A nanobody against an actinomycete thioredoxin-like protein

The target was a thioredoxin-like fold domain-containing protein from Actinomycetes, possibly a single domain of it.

Target sequence: MRITVLAVPGCPHAPVVAERLSQALGDRDAEVERIEVEDLEQATRLGMTGSPTVLMDGVDPFAVPGAPASLSCRLYRGPDGRIDGAPSLAELRRVLGDRVPWTTAPLG

Starting nanobody sequence: QVQLVESGGGLVQPGRSLRLSCAASGYTVGGFSNAWYRQAPGKQRELVASINFLGITNYADSVKGRFTISRDNGKNTVYLQMNSLKPEDTAVYYCNVQGSDYWGQGTQVTVSS

Co-folded model of the target and the binder:
Amino acid sequence: MRITVLAVPGCPHAPVVAERLSQALGDRDAEVERIEVEDLEQATRLGMTGSPTVLMDGVDPFAVPGAPASLSCRLYRGPDGRIDGAPSLAELRRVLGDRVPWTTAPLG
Amino acid sequence: QVQLVESGGGLVQPGRSLRLSCAASGYTVGGFSNAWYRQAPGKQRELVASINFLGITNYADSVKGRFTISRDNGKNTVYLQMNSLKPEDTAVYYCNVQGSDYWGQGTQVTVSS
Repeated sequence: MRITVLAVPGCPHAPVVAERLSQALGDRDAEVERIEVEDLEQATRLGMTGSPTVLMDGVDPFAVPGAPASLSCRLYRGPDGRIDGAPSLAELRRVLGDRVPWTTAPLG
Repeated sequence: QVQLVESGGGLVQPGRSLRLSCAASGYTVGGFSNAWYRQAPGKQRELVASINFLGITNYADSVKGRFTISRDNGKNTVYLQMNSLKPEDTAVYYCNVQGSDYWGQGTQVTVSS
């Protein structure tokens, strides 16, 4: 699995994403890369819909339908109507499980 | 829940100063884009000042050099320091998290001789 963190230079939440990903992955074998996105053309090409954006094998697991490419701060919803600048550890654990949901399915 | 509560408005004479405060909860102000808007009677709401999540500030031309946006992460508060106030600065001032529908209820600033 390849995980890509797209963020603008200096984004205060990119290191938060990196730390939370490390915790969520534990010992799992995954490549994590960070790409700095400096303009809207690059954001459009790479699929950054606000900084930071997390891609798992090229797919944004937190995608909002219709969200445009953007260099602005991306808002993530937390519990109780709070907002965060990065996906929570719990959400990252949830979507990482969803990315491999069924290796434990019946073995044929 | 995100909440924004403005304070610090009042009636002041031209040339005086006020500092507006926006006490925030439900997020940490230093990591997001925060803005002050104002709306005068009969006018549309307009952006006054913003500080984005990278710390870059922007100001309406009408307030440049007189107003300063800042924030204090320890108090989770966004400020607008308003110097050299003019009658045309009279408005209700609103705090906003940019990119969202989270708004305060506003604080009245009236500049009158």

The site on the target was mostly loop, with some helix and strand, and took in Val8 to His13, Ser51, Leu71 to Cys73, Leu75, Arg77 and Asp80 to Gly85. Numbering is sequential along each chain and follows no antibody scheme. All structures and binding changes came from a computational model that assessed predicted interfaces, and none was measured. Each variant was made from the best design so far, called the baseline, and compared with it.

1. Binder Phe53, in CDR2, was mutated to Asn. Its ring had rested against target Val8, Cys11, Pro12, Ser51, Ser72 and Cys73. The mutation was predicted to be very damaging. The model could not place the variant reliably, probably because a small polar amide could not replace a broad nonpolar surface.

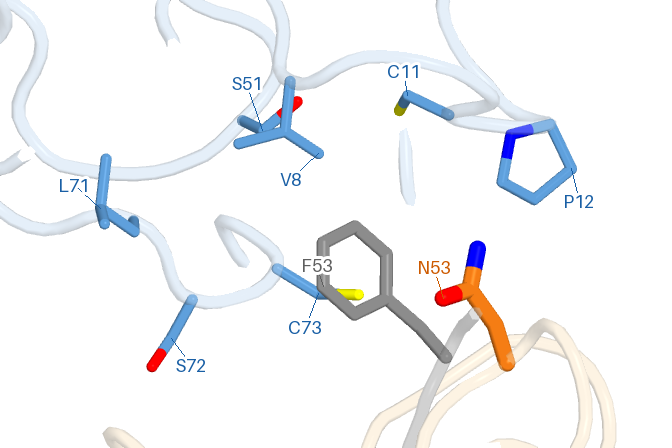
Binder Phe53 (gray) to Asn (orange), with target residues in blue, including Val8, Cys11, Pro12 and Cys73. Dashes in these pictures mark polar contacts in a single prediction; the description keeps to bonds found in a majority of the models.

2. Binder Phe53 to Leu put an aliphatic side chain where the ring had met the target's Cys11, Pro12 and their neighbours. This variant scored far below the baseline. No dependable binding mode emerged, which suggested that hydrophobicity alone was insufficient without the ring's size and flat shape.

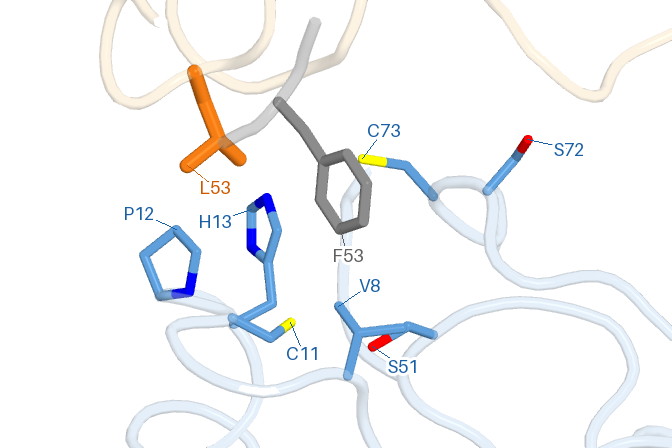
Binder Phe53 to Leu, near target Val8, Cys11, Pro12, His13 and Cys73.

3. In CDR1, binder Gly31 was mutated to Val. The glycine backbone had formed a hydrogen bond with target His13. Predicted binding was reduced, and the nanobody's position became uncertain. A branched side chain may have crowded this spot or restricted a backbone shape that glycine allowed.

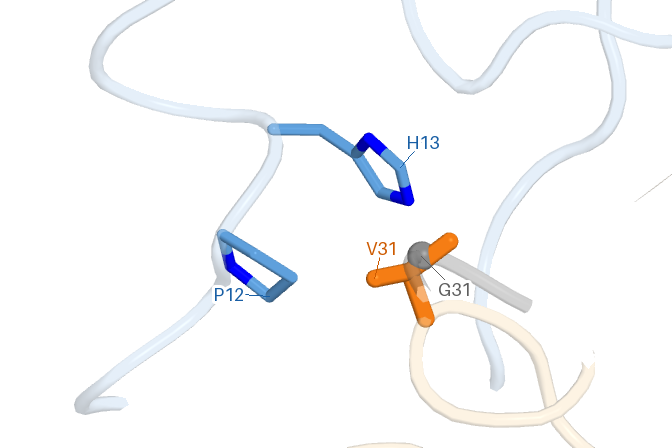
Binder Gly31 to Val, beside target Pro12 and His13.

4. Binder Gln98 to Leu changed a CDR3 residue that only grazed target Leu75. It was predicted to be harmless, scoring about level with the baseline, and was not carried forward. Leucine made no lasting contact with the target, so its nonpolar surface apparently went unused.

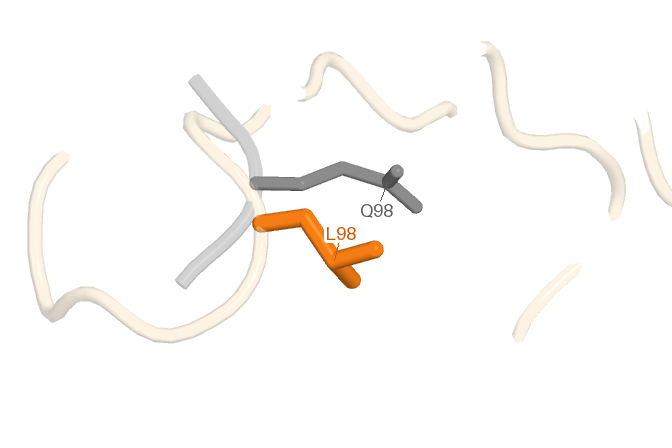
Binder Gln98 to Leu, with no target residue close enough to be drawn.

5. Binder Leu54, a CDR2 residue lying against target Val8, was mutated to Phe. By the model, this variant was much less likely to bind. It had no well-defined docking position, perhaps because the larger, rigid ring did not fit beside the target loop.

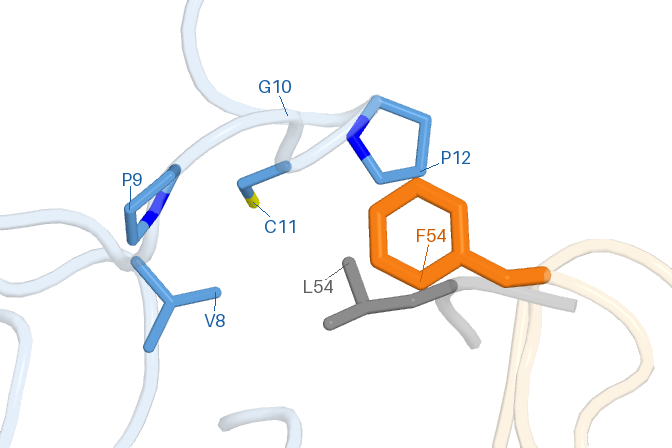
Binder Leu54 to Phe, alongside target Val8 through Pro12.

6. Binder Ser33 to Ile altered a CDR1 residue in faint contact with target Cys73. The mutation was predicted to be harmful. The complex was too uncertain to assign new contacts, but a nonpolar side chain branching close to the backbone may have suited this space poorly.

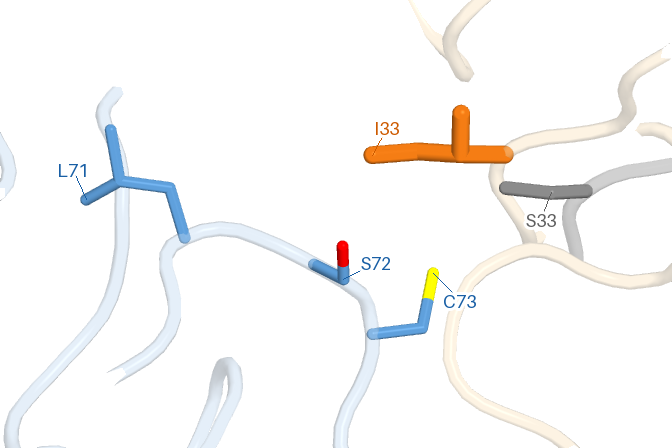
Binder Ser33 to Ile, near target Leu71, Ser72 and Cys73.

7. Binder Ser33, just within reach of target Cys73, was mutated to Asn. Predicted binding was improved, and the variant became the baseline. Asn33 formed a hydrogen bond with target Ser72, plausibly because its amide reached farther than the serine hydroxyl. That gain seemed to outweigh losing the bond from binder Gly31 to target His13 and the packing of binder Phe32 against target Cys73.

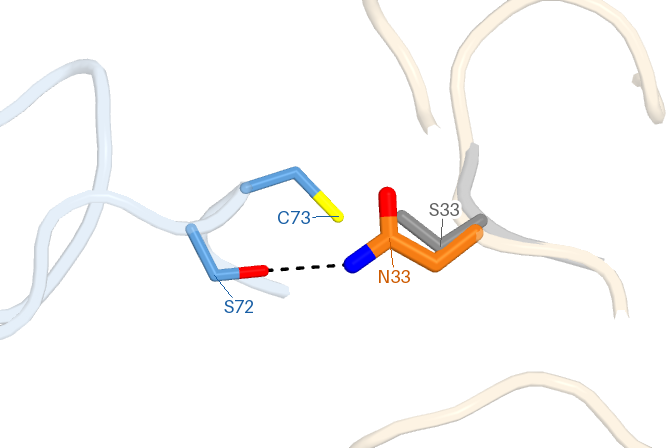
Binder Ser33 to Asn, with target Ser72 and Cys73.

8. With Asn33 in place, binder Leu54 to Phe was tried again. Here the leucine had touched target Gly10 as well as Val8. The variant fell far below the new baseline and could not be docked with confidence. Asn33 had apparently made no room for a ring at this position.

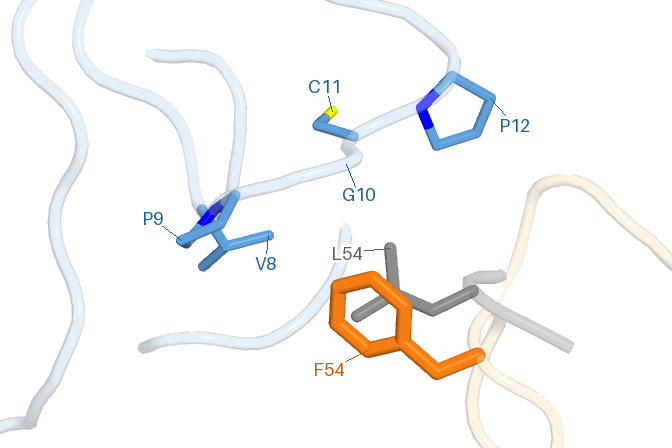
Binder Leu54 to Phe, near target Val8, Pro9, Gly10, Cys11 and Pro12.

9. Binder Gln98 to Glu put a negative charge on the residue that skimmed target Leu75. The mutation was predicted to be advantageous and joined Asn33 in the baseline. Glu98 touched that leucine just as lightly, so the contacts did not explain the gain. Longer-range attraction to target arginines was one untested possibility.

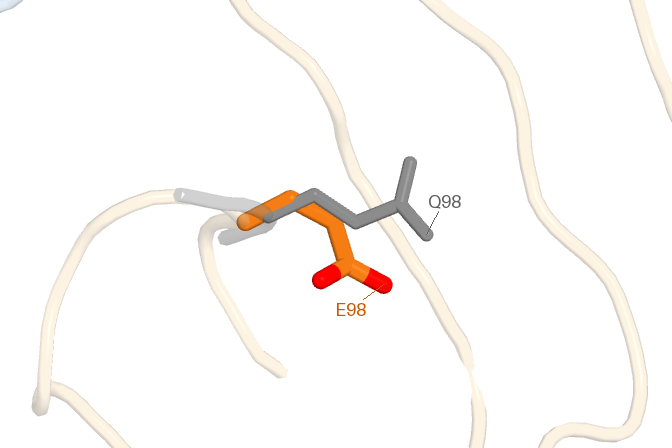
Binder Gln98 to Glu, with no target residue near enough to appear.

10. Binder Tyr27, in CDR1, was mutated to Lys. The tyrosine had leaned on target Ile83. Predicted binding dropped sharply, and the model found no reliable arrangement of the two proteins. A flexible, charged chain was probably a poor substitute for an aromatic face against isoleucine.

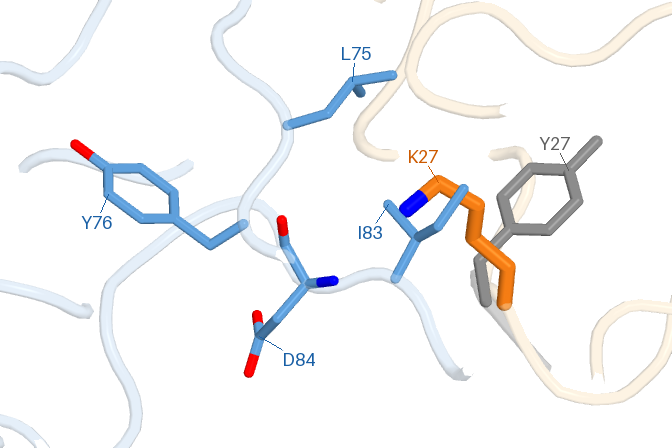
Binder Tyr27 to Lys, laid onto the earlier design's pose, with target Leu75, Tyr76, Ile83 and Asp84.

11. Binder Phe53 to Tyr added a hydroxyl to the ring seated among target Val8, Cys11, Pro12, Ser51, Ser72 and Cys73. The variant scored below the baseline. Tyrosine kept all those contacts and added a hydrogen bond to the backbone of target Leu71, so the contacts alone did not account for the decline. Removing water from the hydroxyl may have cost more than the bond returned.

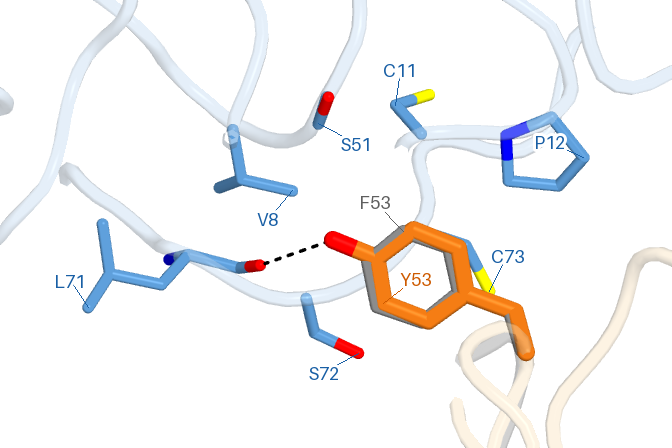
Binder Phe53 to Tyr, among target Val8, Cys11, Pro12, Leu71 and Cys73.

12. Binder Phe32, in CDR1, was mutated to Tyr. Its ring had nestled against target His13, Leu75, Ile83, Asp84 and Gly85. This small addition was predicted to be very harmful. The variant's placement was unresolved, and a likely reason was that the pocket could not accommodate the hydroxyl's length or polarity.

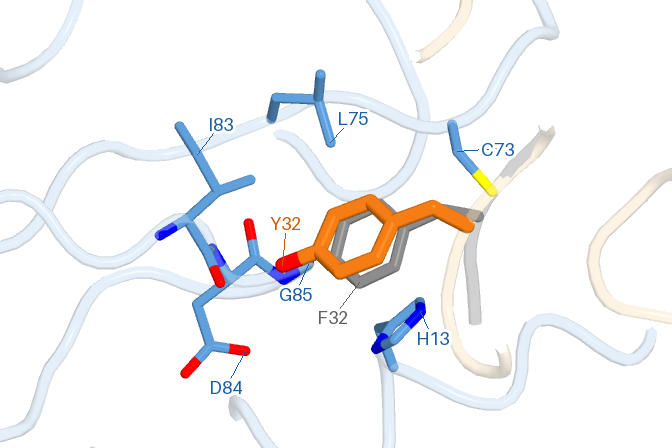
Binder Phe32 to Tyr, with target His13, Cys73, Leu75 and Ile83 through Gly85.

13. Binder Tyr27 to Asn replaced the ring against target Ile83 with a short, neutral amide. The model rated the variant far less likely to bind and gave it no trustworthy orientation. Together with the lysine result, this pointed to lost packing more than to charge.

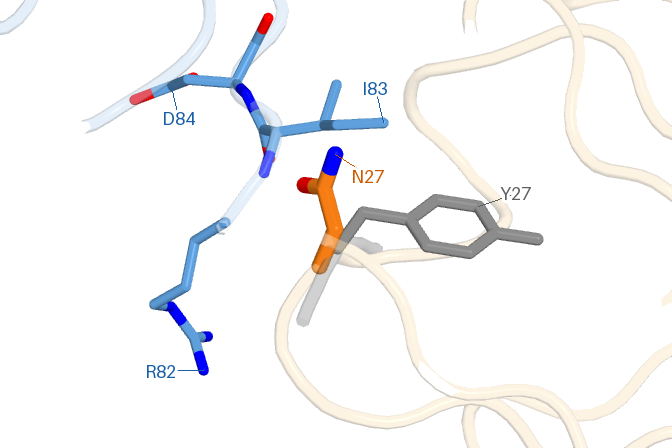
Binder Tyr27 to Asn, laid onto the earlier design's pose, with target Arg82, Ile83 and Asp84.

14. Binder Leu54 to Phe was made on the baseline carrying Asn33 and Glu98, where the leucine contacted target Val8. Predicted binding was greatly reduced, with no settled geometry for the complex. The same result in three backgrounds suggested a local problem of fit.

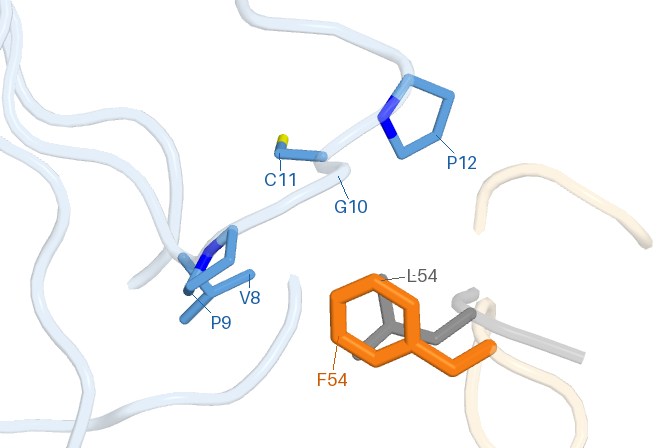
Binder Leu54 to Phe, beside the target stretch from Val8 to Pro12.

15. Binder Asn33, the hydrogen-bond partner of target Ser72, was mutated to Tyr. The mutation was predicted to be severely damaging. Tyr33 bonded to the backbone of target Leu71 and lay against Ser72 and Cys73, while binder Phe32 gained target Cys73 and binder Phe53 gained target Gly10. However, Phe53 lost target Ser51 and Ser72, and binder Leu54 lost target Val8. The bulky ring seemed to make its own contacts by shifting CDR2 out of place.

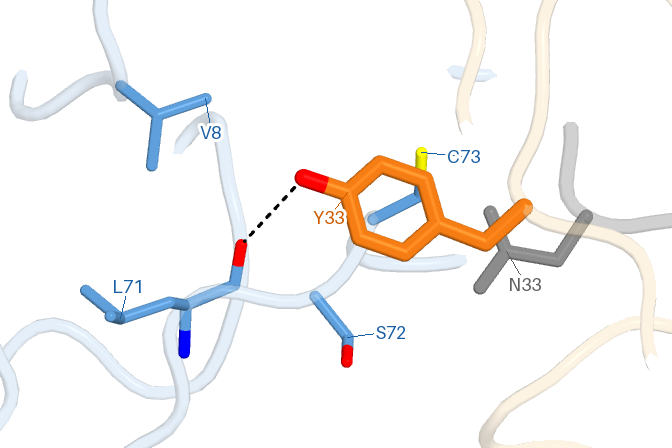
Binder Asn33 to Tyr, with target Val8, Leu71, Ser72 and Cys73.

16. In CDR3, binder Tyr102 was mutated to Pro. In this baseline the tyrosine had formed a hydrogen bond with the backbone of target Gly81. Predicted binding was reduced. Proline made no stable target contact, although binder Glu98 now packed against target Leu75. The lost bond, or proline's constraint on the backbone, probably outweighed that gain.

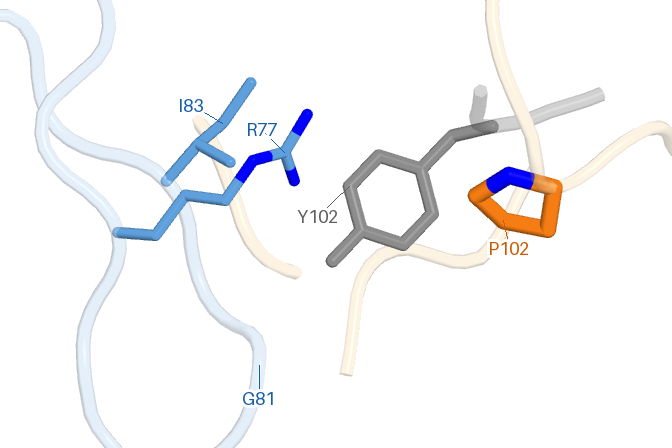
Binder Tyr102 to Pro, near target Arg77, Gly81 and Ile83.

17. Binder Phe32 to Gln exchanged the ring bordered by target His13, Leu75 and Ile83 through Gly85 for a flexible amide. The variant scored far below the baseline, and its binding mode was unclear. As with tyrosine, the result suggested that this pocket preferred a wholly nonpolar ring.

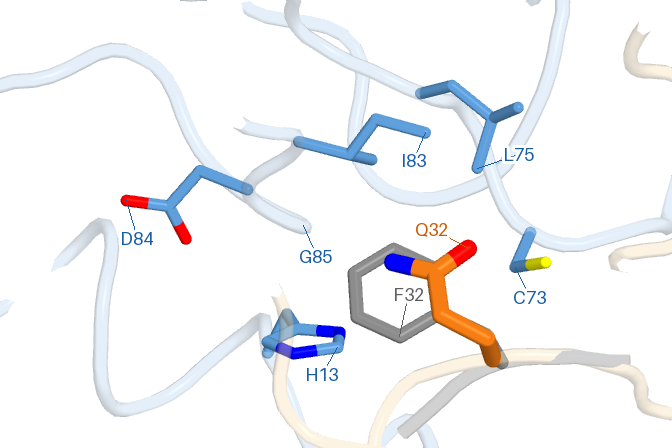
Binder Phe32 to Gln, laid onto the earlier design's pose, with target His13, Cys73, Leu75 and Ile83 through Gly85.

The best design overall was variant 9, carrying Ser33 to Asn and Gln98 to Glu. Its predicted binding was much improved over the start, and its interface was modelled with moderate confidence.

Final nanobody sequence: QVQLVESGGGLVQPGRSLRLSCAASGYTVGGFNNAWYRQAPGKQRELVASINFLGITNYADSVKGRFTISRDNGKNTVYLQMNSLKPEDTAVYYCNVEGSDYWGQGTQVTVSS

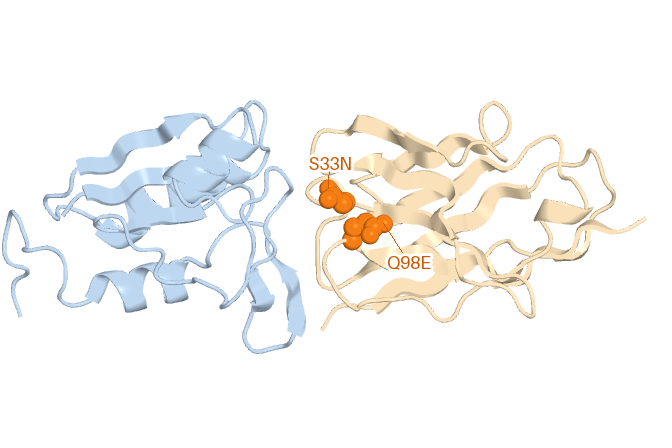
The final complex, with the target pale blue, the binder pale orange and the side chains from Ser33 to Asn and Gln98 to Glu as orange spheres.

The predictions favored an interface carried by aromatic binder side chains: Phe53 among the target loops bearing Cys11 and Cys73, Phe32 between target His13, Leu75 and Ile83, and Tyr27 against target Ile83. Around these, they favored a leucine at binder position 54 against target Val8, a compact amide at 33 bonding to target Ser72, and a tyrosine at 102 reaching target Gly81. Glutamate was preferred at binder position 98, for reasons the contacts left open. Binder Gln1 and Gly26 made backbone hydrogen bonds with target Asp80 and Ile83 respectively, but neither position was varied.

The model disfavored replacing the rings at binder positions 27, 32 and 53 with the nonaromatic residues tried, or adding a hydroxyl to either phenylalanine. It also disfavored Val at 31, Ile or Tyr at 33, Phe at 54 and Pro at 102. An added hydrogen bond was predicted to help when it came from a small polar residue beside the aromatic contacts, but not when it altered or displaced the ring at position 53.